Biochemist: How does a nanobody grip a site where hydrophobic side chains lie among histidines and charged groups, so that covering the former risks stripping water from the latter? The target is a cupin type-2 domain-containing protein from Gammaproteobacteria.

Target sequence: MFNYTLYENLLEEIEIPRVGITSRPLYQGDKVRAVIFGFAENEEMTEHTASSPAIVQVLEGECIFTFDQEPRTMTPGSWAIMDAKMPHSIQATKPLKFLLHLLKDNQ

Starting nanobody: EVQLVESGGGLVQPGRSLTLSCAASGFTFSIYAMGWYRQAPGKQRELVAAIFAGYTMYADSVKGRFTISRDNAKNSIYLQMNSLRPEDTALYYCAAGTLESLEPEYWGQGTQVTVSS

Structure prediction before any mutation:
Amino acid sequence: MFNYTLYENLLEEIEIPRVGITSRPLYQGDKVRAVIFGFAENEEMTEHTASSPAIVQVLEGECIFTFDQEPRTMTPGSWAIMDAKMPHSIQATKPLKFLLHLLKDNQ
Amino acid sequence: EVQLVESGGGLVQPGRSLTLSCAASGFTFSIYAMGWYRQAPGKQRELVAAIFAGYTMYADSVKGRFTISRDNAKNSIYLQMNSLRPEDTALYYCAAGTLESLEPEYWGQGTQVTVSS
């Protein structure tokens, strides 16, 4: 039997808060997990790591995404994949919605 | 070093209330999701409630009775447990993981909640 999960418009799944950051889990599977984030302008998720490789995409707005001390401007249409345990941080330079997938393997 | 310290467990009668607390240290609290899990004897550990940035989730069995909250100034989360039932008897664990991971990286030692006459 085959199954699927569909979000017809990801921009509707999260609201950017007046202040701070919001996050919402979208999918929690054995091989992939997905989270959508909303950042008010100038908010930052400070440096941290994830235990799995991650794909990040900007859906709306603009951020400086720092990949292991290399800052990059990301805008709608930007896509990146990063190694497990890579230090990273995200600072919204405009009100931001972004999507993250964690790629769970070897389990 | 990361520490999660639960408190507030105990023995209570059915229908009564308890508040669990978890104090966290050793990480930037605001970028972590936090949650409460429980494990009854002979059963698998299960999610009770989770709190992300601006978003909460509850197990169906506790919706309407339990409320999770967080206080970033105190690096703490709480679980208000109302209308307790014997089936809520379990060891309750505080857990933390980054907002990105959706799975706990750190666990507390647990605090026992026993609901019986």

Structural biologist: It has to match both shape and polarity. Every structure and outcome here is computed, and none comes from a binding measurement. Residues are numbered sequentially along each chain, with no antibody scheme, and each mutant is built on and compared with the current lead, initially the starting nanobody.

Biochemist: In the binder's CDR3, L102 rests against the target's P25, Q28, R33 and V35. What does L102Y do?

Structural biologist: Predicted binding is reduced. The mutant has no reliable placement on the target, so I can only infer that a rigid aromatic ring fits this spot less well than leucine.

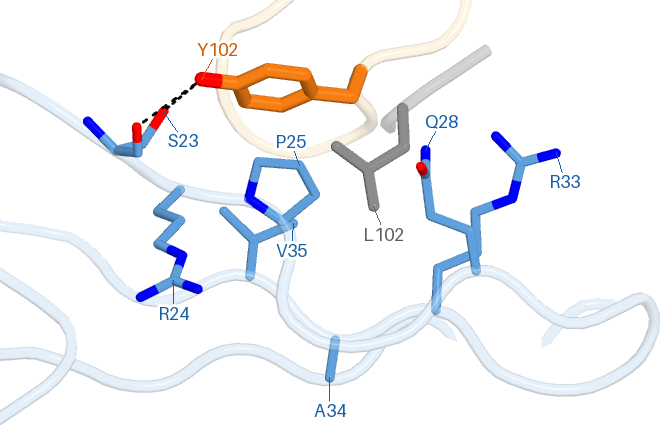
L102Y is shown with the old side chain in gray, the new one in orange and target residues, including P25, Q28, R33 and V35, in blue. The close-ups each come from a single predicted structure, whose polar contacts are dashed; a bond that most other predictions lack is treated as absent in the text.

Biochemist: Next door, binder S101 only grazes the target's R33 and the target's own L102. How does S101Y fare?

Structural biologist: It is predicted to be harmful, and no dependable complex emerges. A lightly engaged serine need not have free space around it, and tyrosine may crowd the loop.

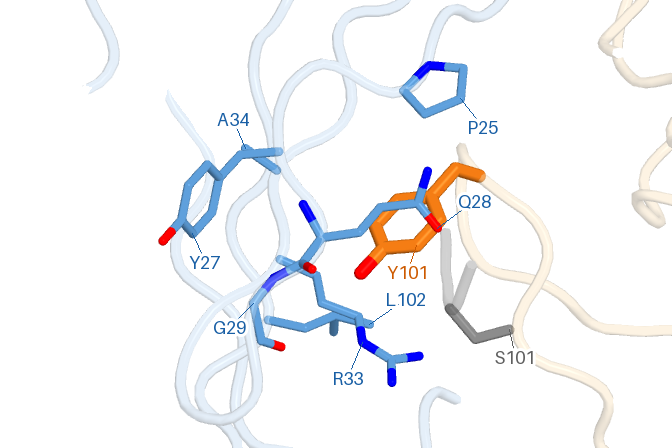
The S101Y mutant is laid onto the earlier pose, near target Q28, R33 and L102.

Biochemist: In CDR2, Y55 lies against the target's R24 and P25. What about Y55E?

Structural biologist: Predicted affinity decreases, and the binding mode becomes uncertain. An acid near arginine can look attractive, but glutamate probably cannot replace the broad face that a ring offers to proline and the arginine chain.

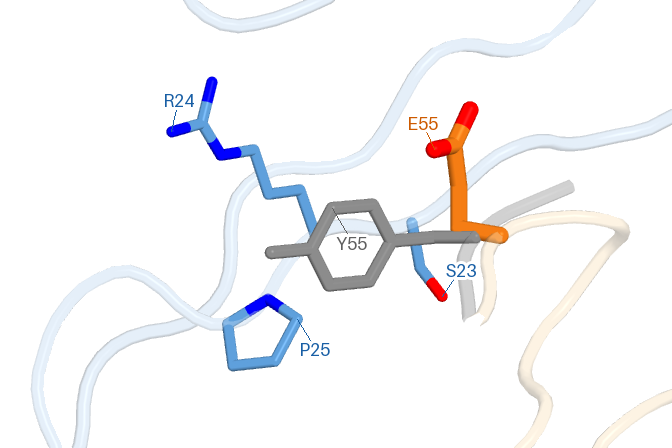
The Y55E mutant is overlaid on the earlier pose beside target S23, R24 and P25.

Biochemist: And Y55D, which puts a shorter acid in place of that ring on target R24 and P25?

Structural biologist: Predicted binding is reduced here too. There are no trustworthy new contacts to read, but aspartate has even less nonpolar surface and is costly to remove from water.

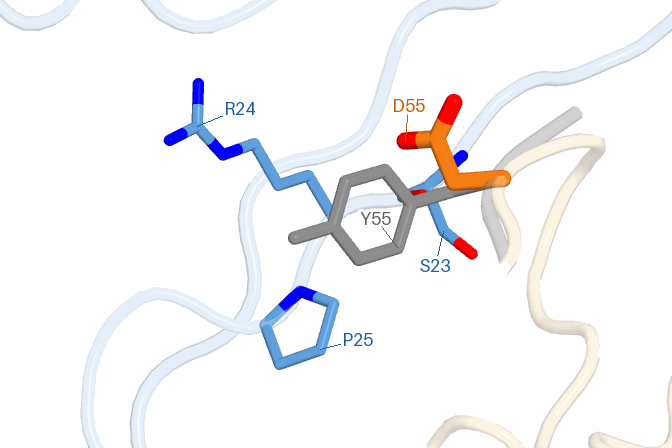
The Y55D mutant is superimposed on the earlier pose, with target S23, R24 and P25.

Biochemist: Back in CDR3, L99 contacts the target's F37 and M45. What happens with L99Y?

Structural biologist: It is predicted to be harmless, with about the same binding, and the current lead stays. Tyrosine touches target P25, V35 and F37 and makes a backbone hydrogen bond to target R33. Meanwhile, binder F52 loses target P25 and binder L102 loses target R33, so gains and losses may cancel.

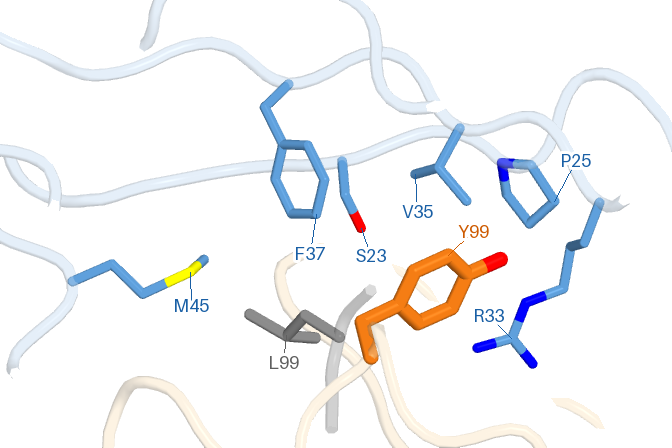
L99Y is shown among target P25, R33, V35, F37 and M45.

Biochemist: What if Y55T puts a small, neutral side chain where the ring meets target R24 and P25?

Structural biologist: The replacement is predicted to be harmful, leaving no convincing docked arrangement. That suggests charge is not the whole problem with the acids, and that losing the ring matters in itself.

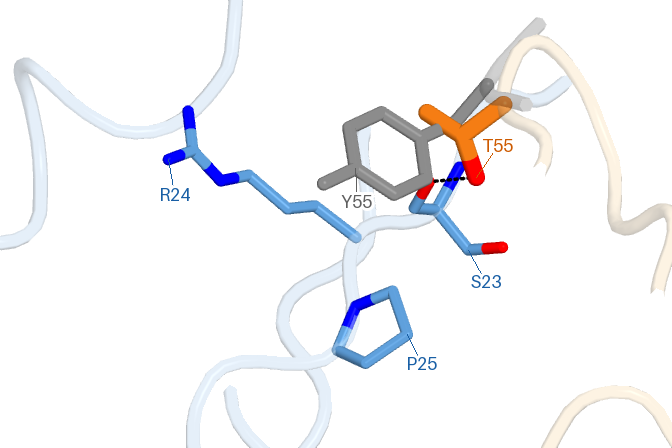
Y55T appears beside target S23, R24 and P25.

Biochemist: E100 in CDR3 sits among target F37, M45, H48, H88 and L100, hydrogen bonding to both histidines. What is the effect of E100R?

Structural biologist: Predicted affinity decreases, and the nanobody has no well-defined position. A carboxylate can accept hydrogen bonds from histidines, whereas arginine is a longer, positively charged donor, so it probably mismatches this pocket in both size and chemistry.

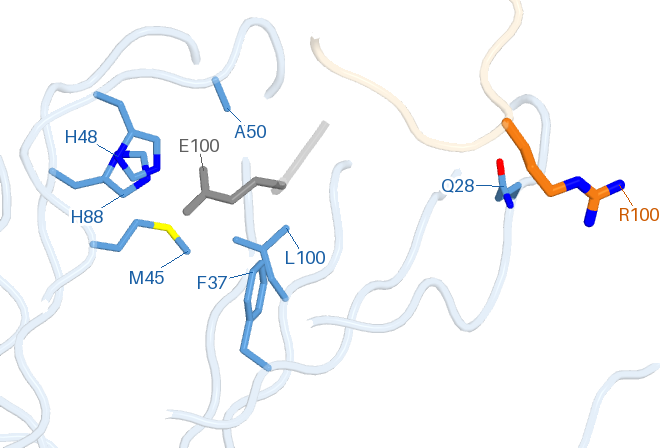
The E100R mutant is laid onto the earlier pose, with target F37, M45, H48, H88 and L100.

Biochemist: Further along CDR3, E103 leans on target R33 and forms salt bridges with it and target K104. How does E103A compare?

Structural biologist: Predicted binding is reduced. The modelled complex is too uncertain to interpret, but alanine cannot form either salt bridge, which is a plausible cost.

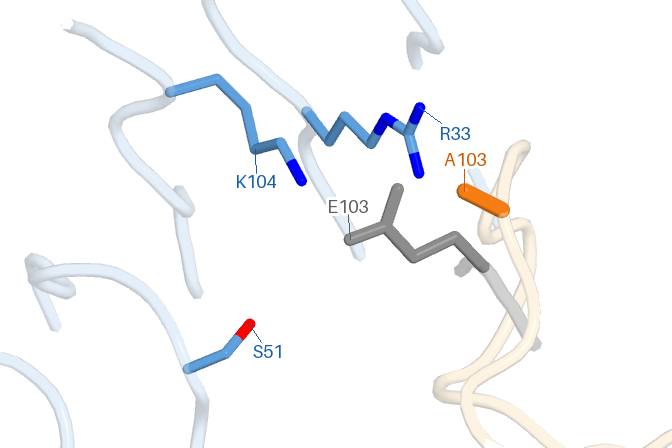
The E103A mutant is overlaid on the earlier pose near target R33, S51 and K104.

Biochemist: M57 in CDR2 just brushes the target's P25 and Q28. What comes of M57E?

Structural biologist: Predicted affinity increases greatly, and this mutant becomes the current lead. E57 forms a salt bridge with target R33, while binder Y55 gains a hydrogen bond to that arginine and a contact with target S23. Binder I31, in CDR1, trades target M45 and H48 for T46, and binder F52 loses its packing against target P25. The likely benefit is that an underused methionine gives way to a charge partner for R33, though the wider rearrangement may contribute.

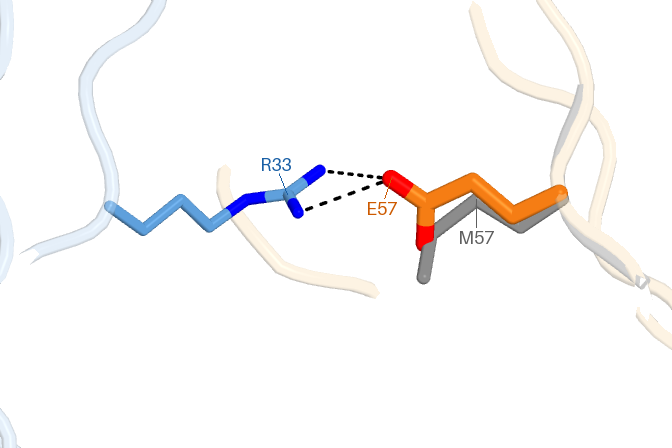
M57E is shown with target R33, the old binder laid onto the new pose.

Biochemist: With M57E carried forward, binder E103 now lies against target A50 and S51, with hydrogen bonds to S51, including its backbone. What does E103T do?

Structural biologist: It is predicted to be very harmful. Threonine makes no lasting contact, and binder E100 loses a backbone hydrogen bond to target R33, although binder L99 and L102 pick up target F37 and R33, respectively. Like alanine, threonine probably lacks the reach and charge to engage the polar groups here.

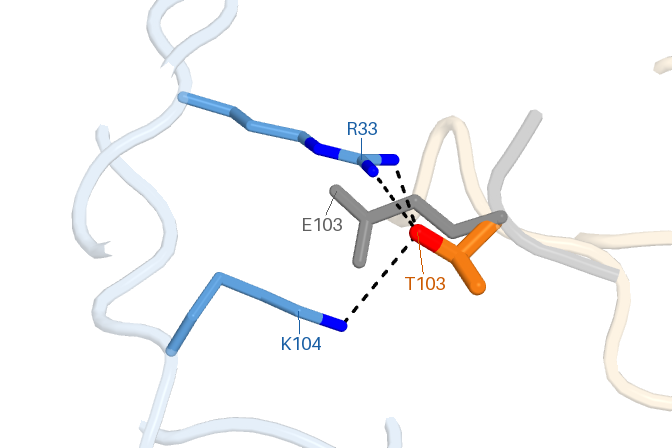
E103T is shown near target R33 and K104, with the old binder superimposed on the new pose.

Biochemist: F52 in CDR2 now has only glancing contact with target S23 and R33. What about F52G?

Structural biologist: Predicted binding is reduced. Glycine has no persistent contact, binder Y55 loses target R24, and the bonds from binder Y55 and E57 to target R33 disappear. Binder I31 gains target M45, and binder L99 and E100 gain target F37, without making up the difference. Phenylalanine may brace its neighbours in a way that flexible glycine cannot.

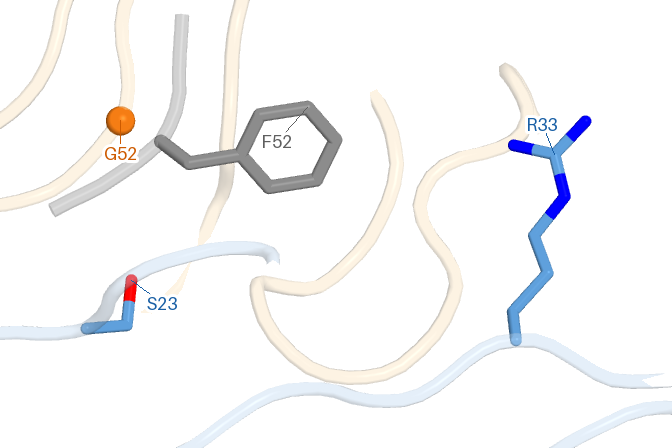
F52G is drawn with target S23 and R33.

Biochemist: Binder Y55 now covers target S23, R24 and P25 and hydrogen bonds to target R33. How does Y55T behave in this setting?

Structural biologist: Predicted affinity decreases sharply, with no credible bound arrangement. Threonine is presumably too short either to cover that strand or to reach the arginine.

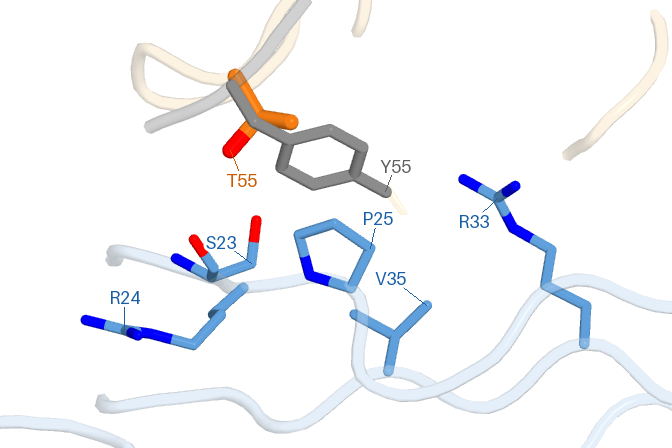
The Y55T mutant is laid onto the earlier pose, with target S23, R24, P25 and R33.

Biochemist: Y55M offers a longer, flexible side chain to those same target residues. What is the result?

Structural biologist: Predicted binding is greatly reduced, and the new contacts are uncertain. Methionine supplies hydrophobic surface, but the missing flat ring and hydroxyl probably matter more.

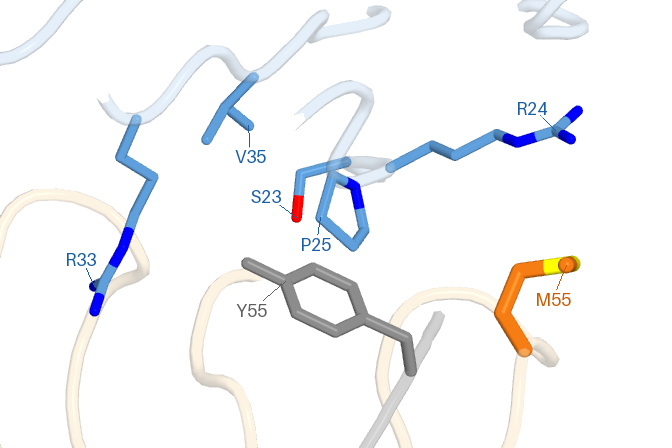
Y55M is shown alongside target S23, R24, P25 and R33.

Biochemist: And Y55L, with a branched hydrocarbon where tyrosine spans the target's strand and R33?

Structural biologist: That is also predicted to be very harmful, and the nanobody cannot be placed with confidence. Leucine's side chain neither stacks like a ring nor hydrogen bonds, so hydrophobicity alone seems insufficient.

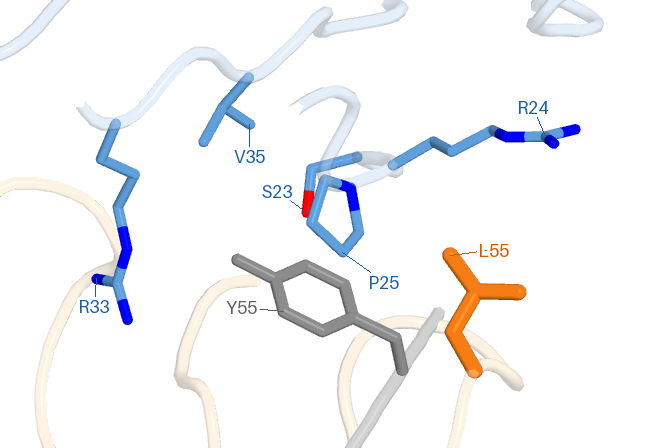
Y55L appears with target S23, R24, P25 and R33.

Biochemist: In the current lead, binder E100 touches target M45, H48 and L100, hydrogen bonds to target H48 and H88, and has a backbone hydrogen bond to target R33. What follows from E100D?

Structural biologist: Predicted binding is improved, so E100D joins M57E in the current lead. Aspartate keeps the packing and both histidine bonds, though not the backbone bond. Binder I31 shifts from target T46 to M45, binder L99 shifts from target M45 to F37, and binder L102 gains target R33, while binder E103 loses its bond to the backbone of target S51. The shorter acid may let the loop settle more comfortably while still satisfying the histidines.

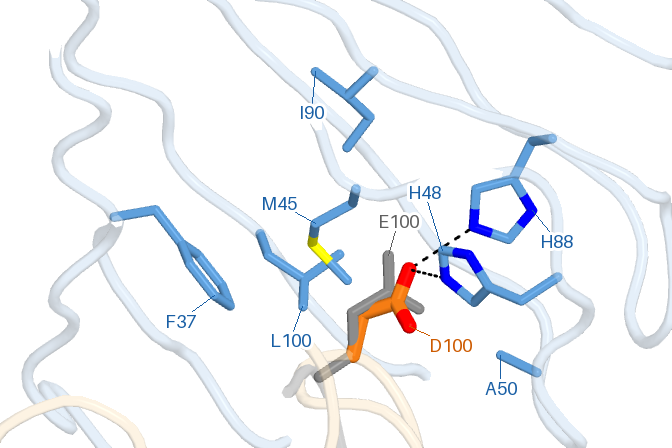
E100D is shown among target F37, M45, H48, H88 and L100.

Biochemist: The binder's L102 now nestles against the target's R33, S52, L102 and K104. How does L102Y fare here?

Structural biologist: There is a large decrease in predicted affinity. Tyrosine keeps those neighbours except K104, and binder L99 regains target M45, but binder Y55 and E57 lose their bonds to target R33. The larger ring probably disturbs the polar network around that arginine, consistent with its apparently poor fit in the starting nanobody.

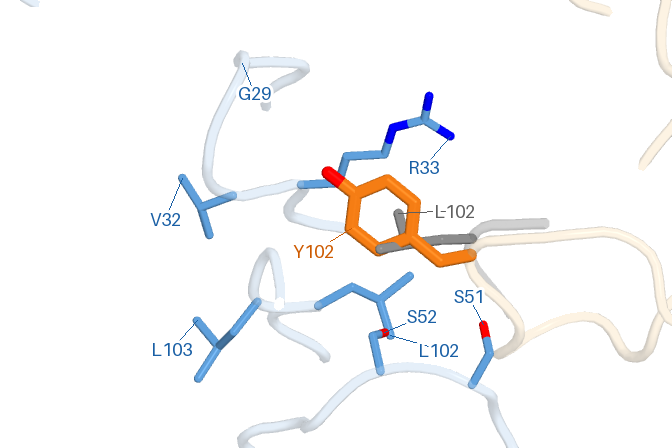
Binder replacement L102Y is drawn with target R33, S52 and L102.

Biochemist: T98 in CDR3 rests on target H48. What does T98L change?

Structural biologist: Predicted binding is strongly reduced. Leucine still touches that histidine, and binder D100 loses target M45, but these contacts do not explain so large an effect. Threonine might help to shape the loop.

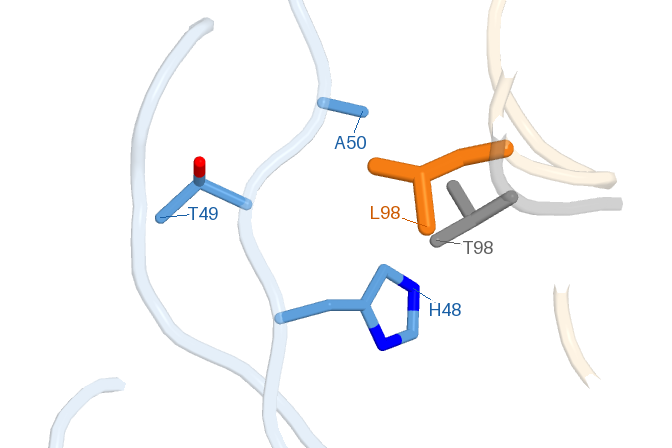
T98L is shown beside target H48, T49 and A50.

Biochemist: What about Y55N, placing an amide where tyrosine covers target S23, R24 and P25 and bonds to target R33?

Structural biologist: It is predicted to be very harmful, and no reliable binding mode appears. Asparagine can hydrogen bond, but probably lacks the reach and broad surface that tyrosine combines.

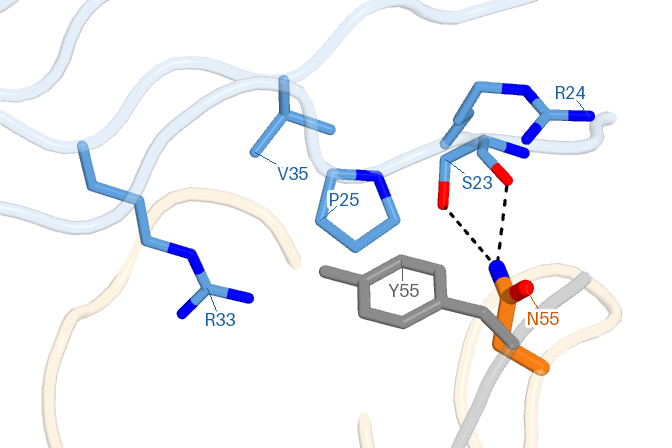
Y55N is drawn near target S23, R24, P25 and R33.

Biochemist: Binder L99 currently sits against target F37. What happens with L99K?

Structural biologist: Predicted affinity decreases steeply, leaving the complex poorly defined. Since tyrosine is tolerated here in the starting nanobody, the likelier problem is a charge against a hydrophobic surface rather than size.

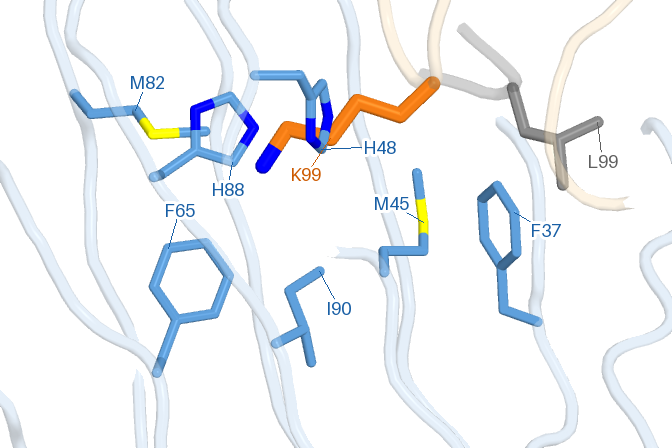
The L99K mutant is overlaid on the earlier pose, with target F37, M45, H48 and H88.

Biochemist: Which design ranks highest overall?

Structural biologist: M57E+E100D does. Its predicted binding is greatly improved over the start, and its modelled interface is moderately confident.

Its sequence is: EVQLVESGGGLVQPGRSLTLSCAASGFTFSIYAMGWYRQAPGKQRELVAAIFAGYTEYADSVKGRFTISRDNAKNSIYLQMNSLRPEDTALYYCAAGTLDSLEPEYWGQGTQVTVSS

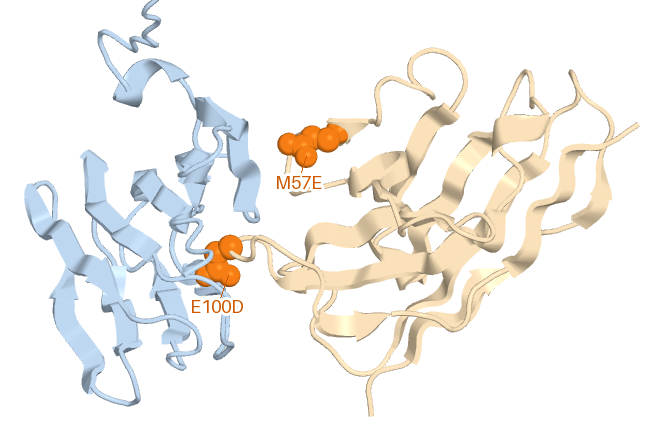
The whole final complex shows the target in pale blue and the binder in pale orange, with binder E57 and D100 as orange spheres.

Biochemist: So what does this target want from a binder?

Structural biologist: The predictions favor two acidic anchors with close packing around them. In CDR2, that means glutamate at 57 to pair with target R33, and tyrosine at 55 to bond to the same arginine while covering target S23, R24 and P25. Binder A53 adds backbone hydrogen bonding to target S23, and binder F52 seems to provide support despite little direct contact.

In CDR3, they favor an acid at 100, preferably aspartate, for target H48 and H88. Around it belong threonine at 98, a hydrophobic or aromatic residue at 99 against target F37, and leucine at 102. Glutamate at 103 is worth keeping, since both replacements are predicted to be harmful, although it is not among the final design's main contacts.

The predictions argue against positive charge at binder positions 99 and 100, tyrosine at 101 or 102, leucine at 98, glycine at 52, and trading the tyrosine at 55 for a side chain that is merely polar or merely hydrophobic.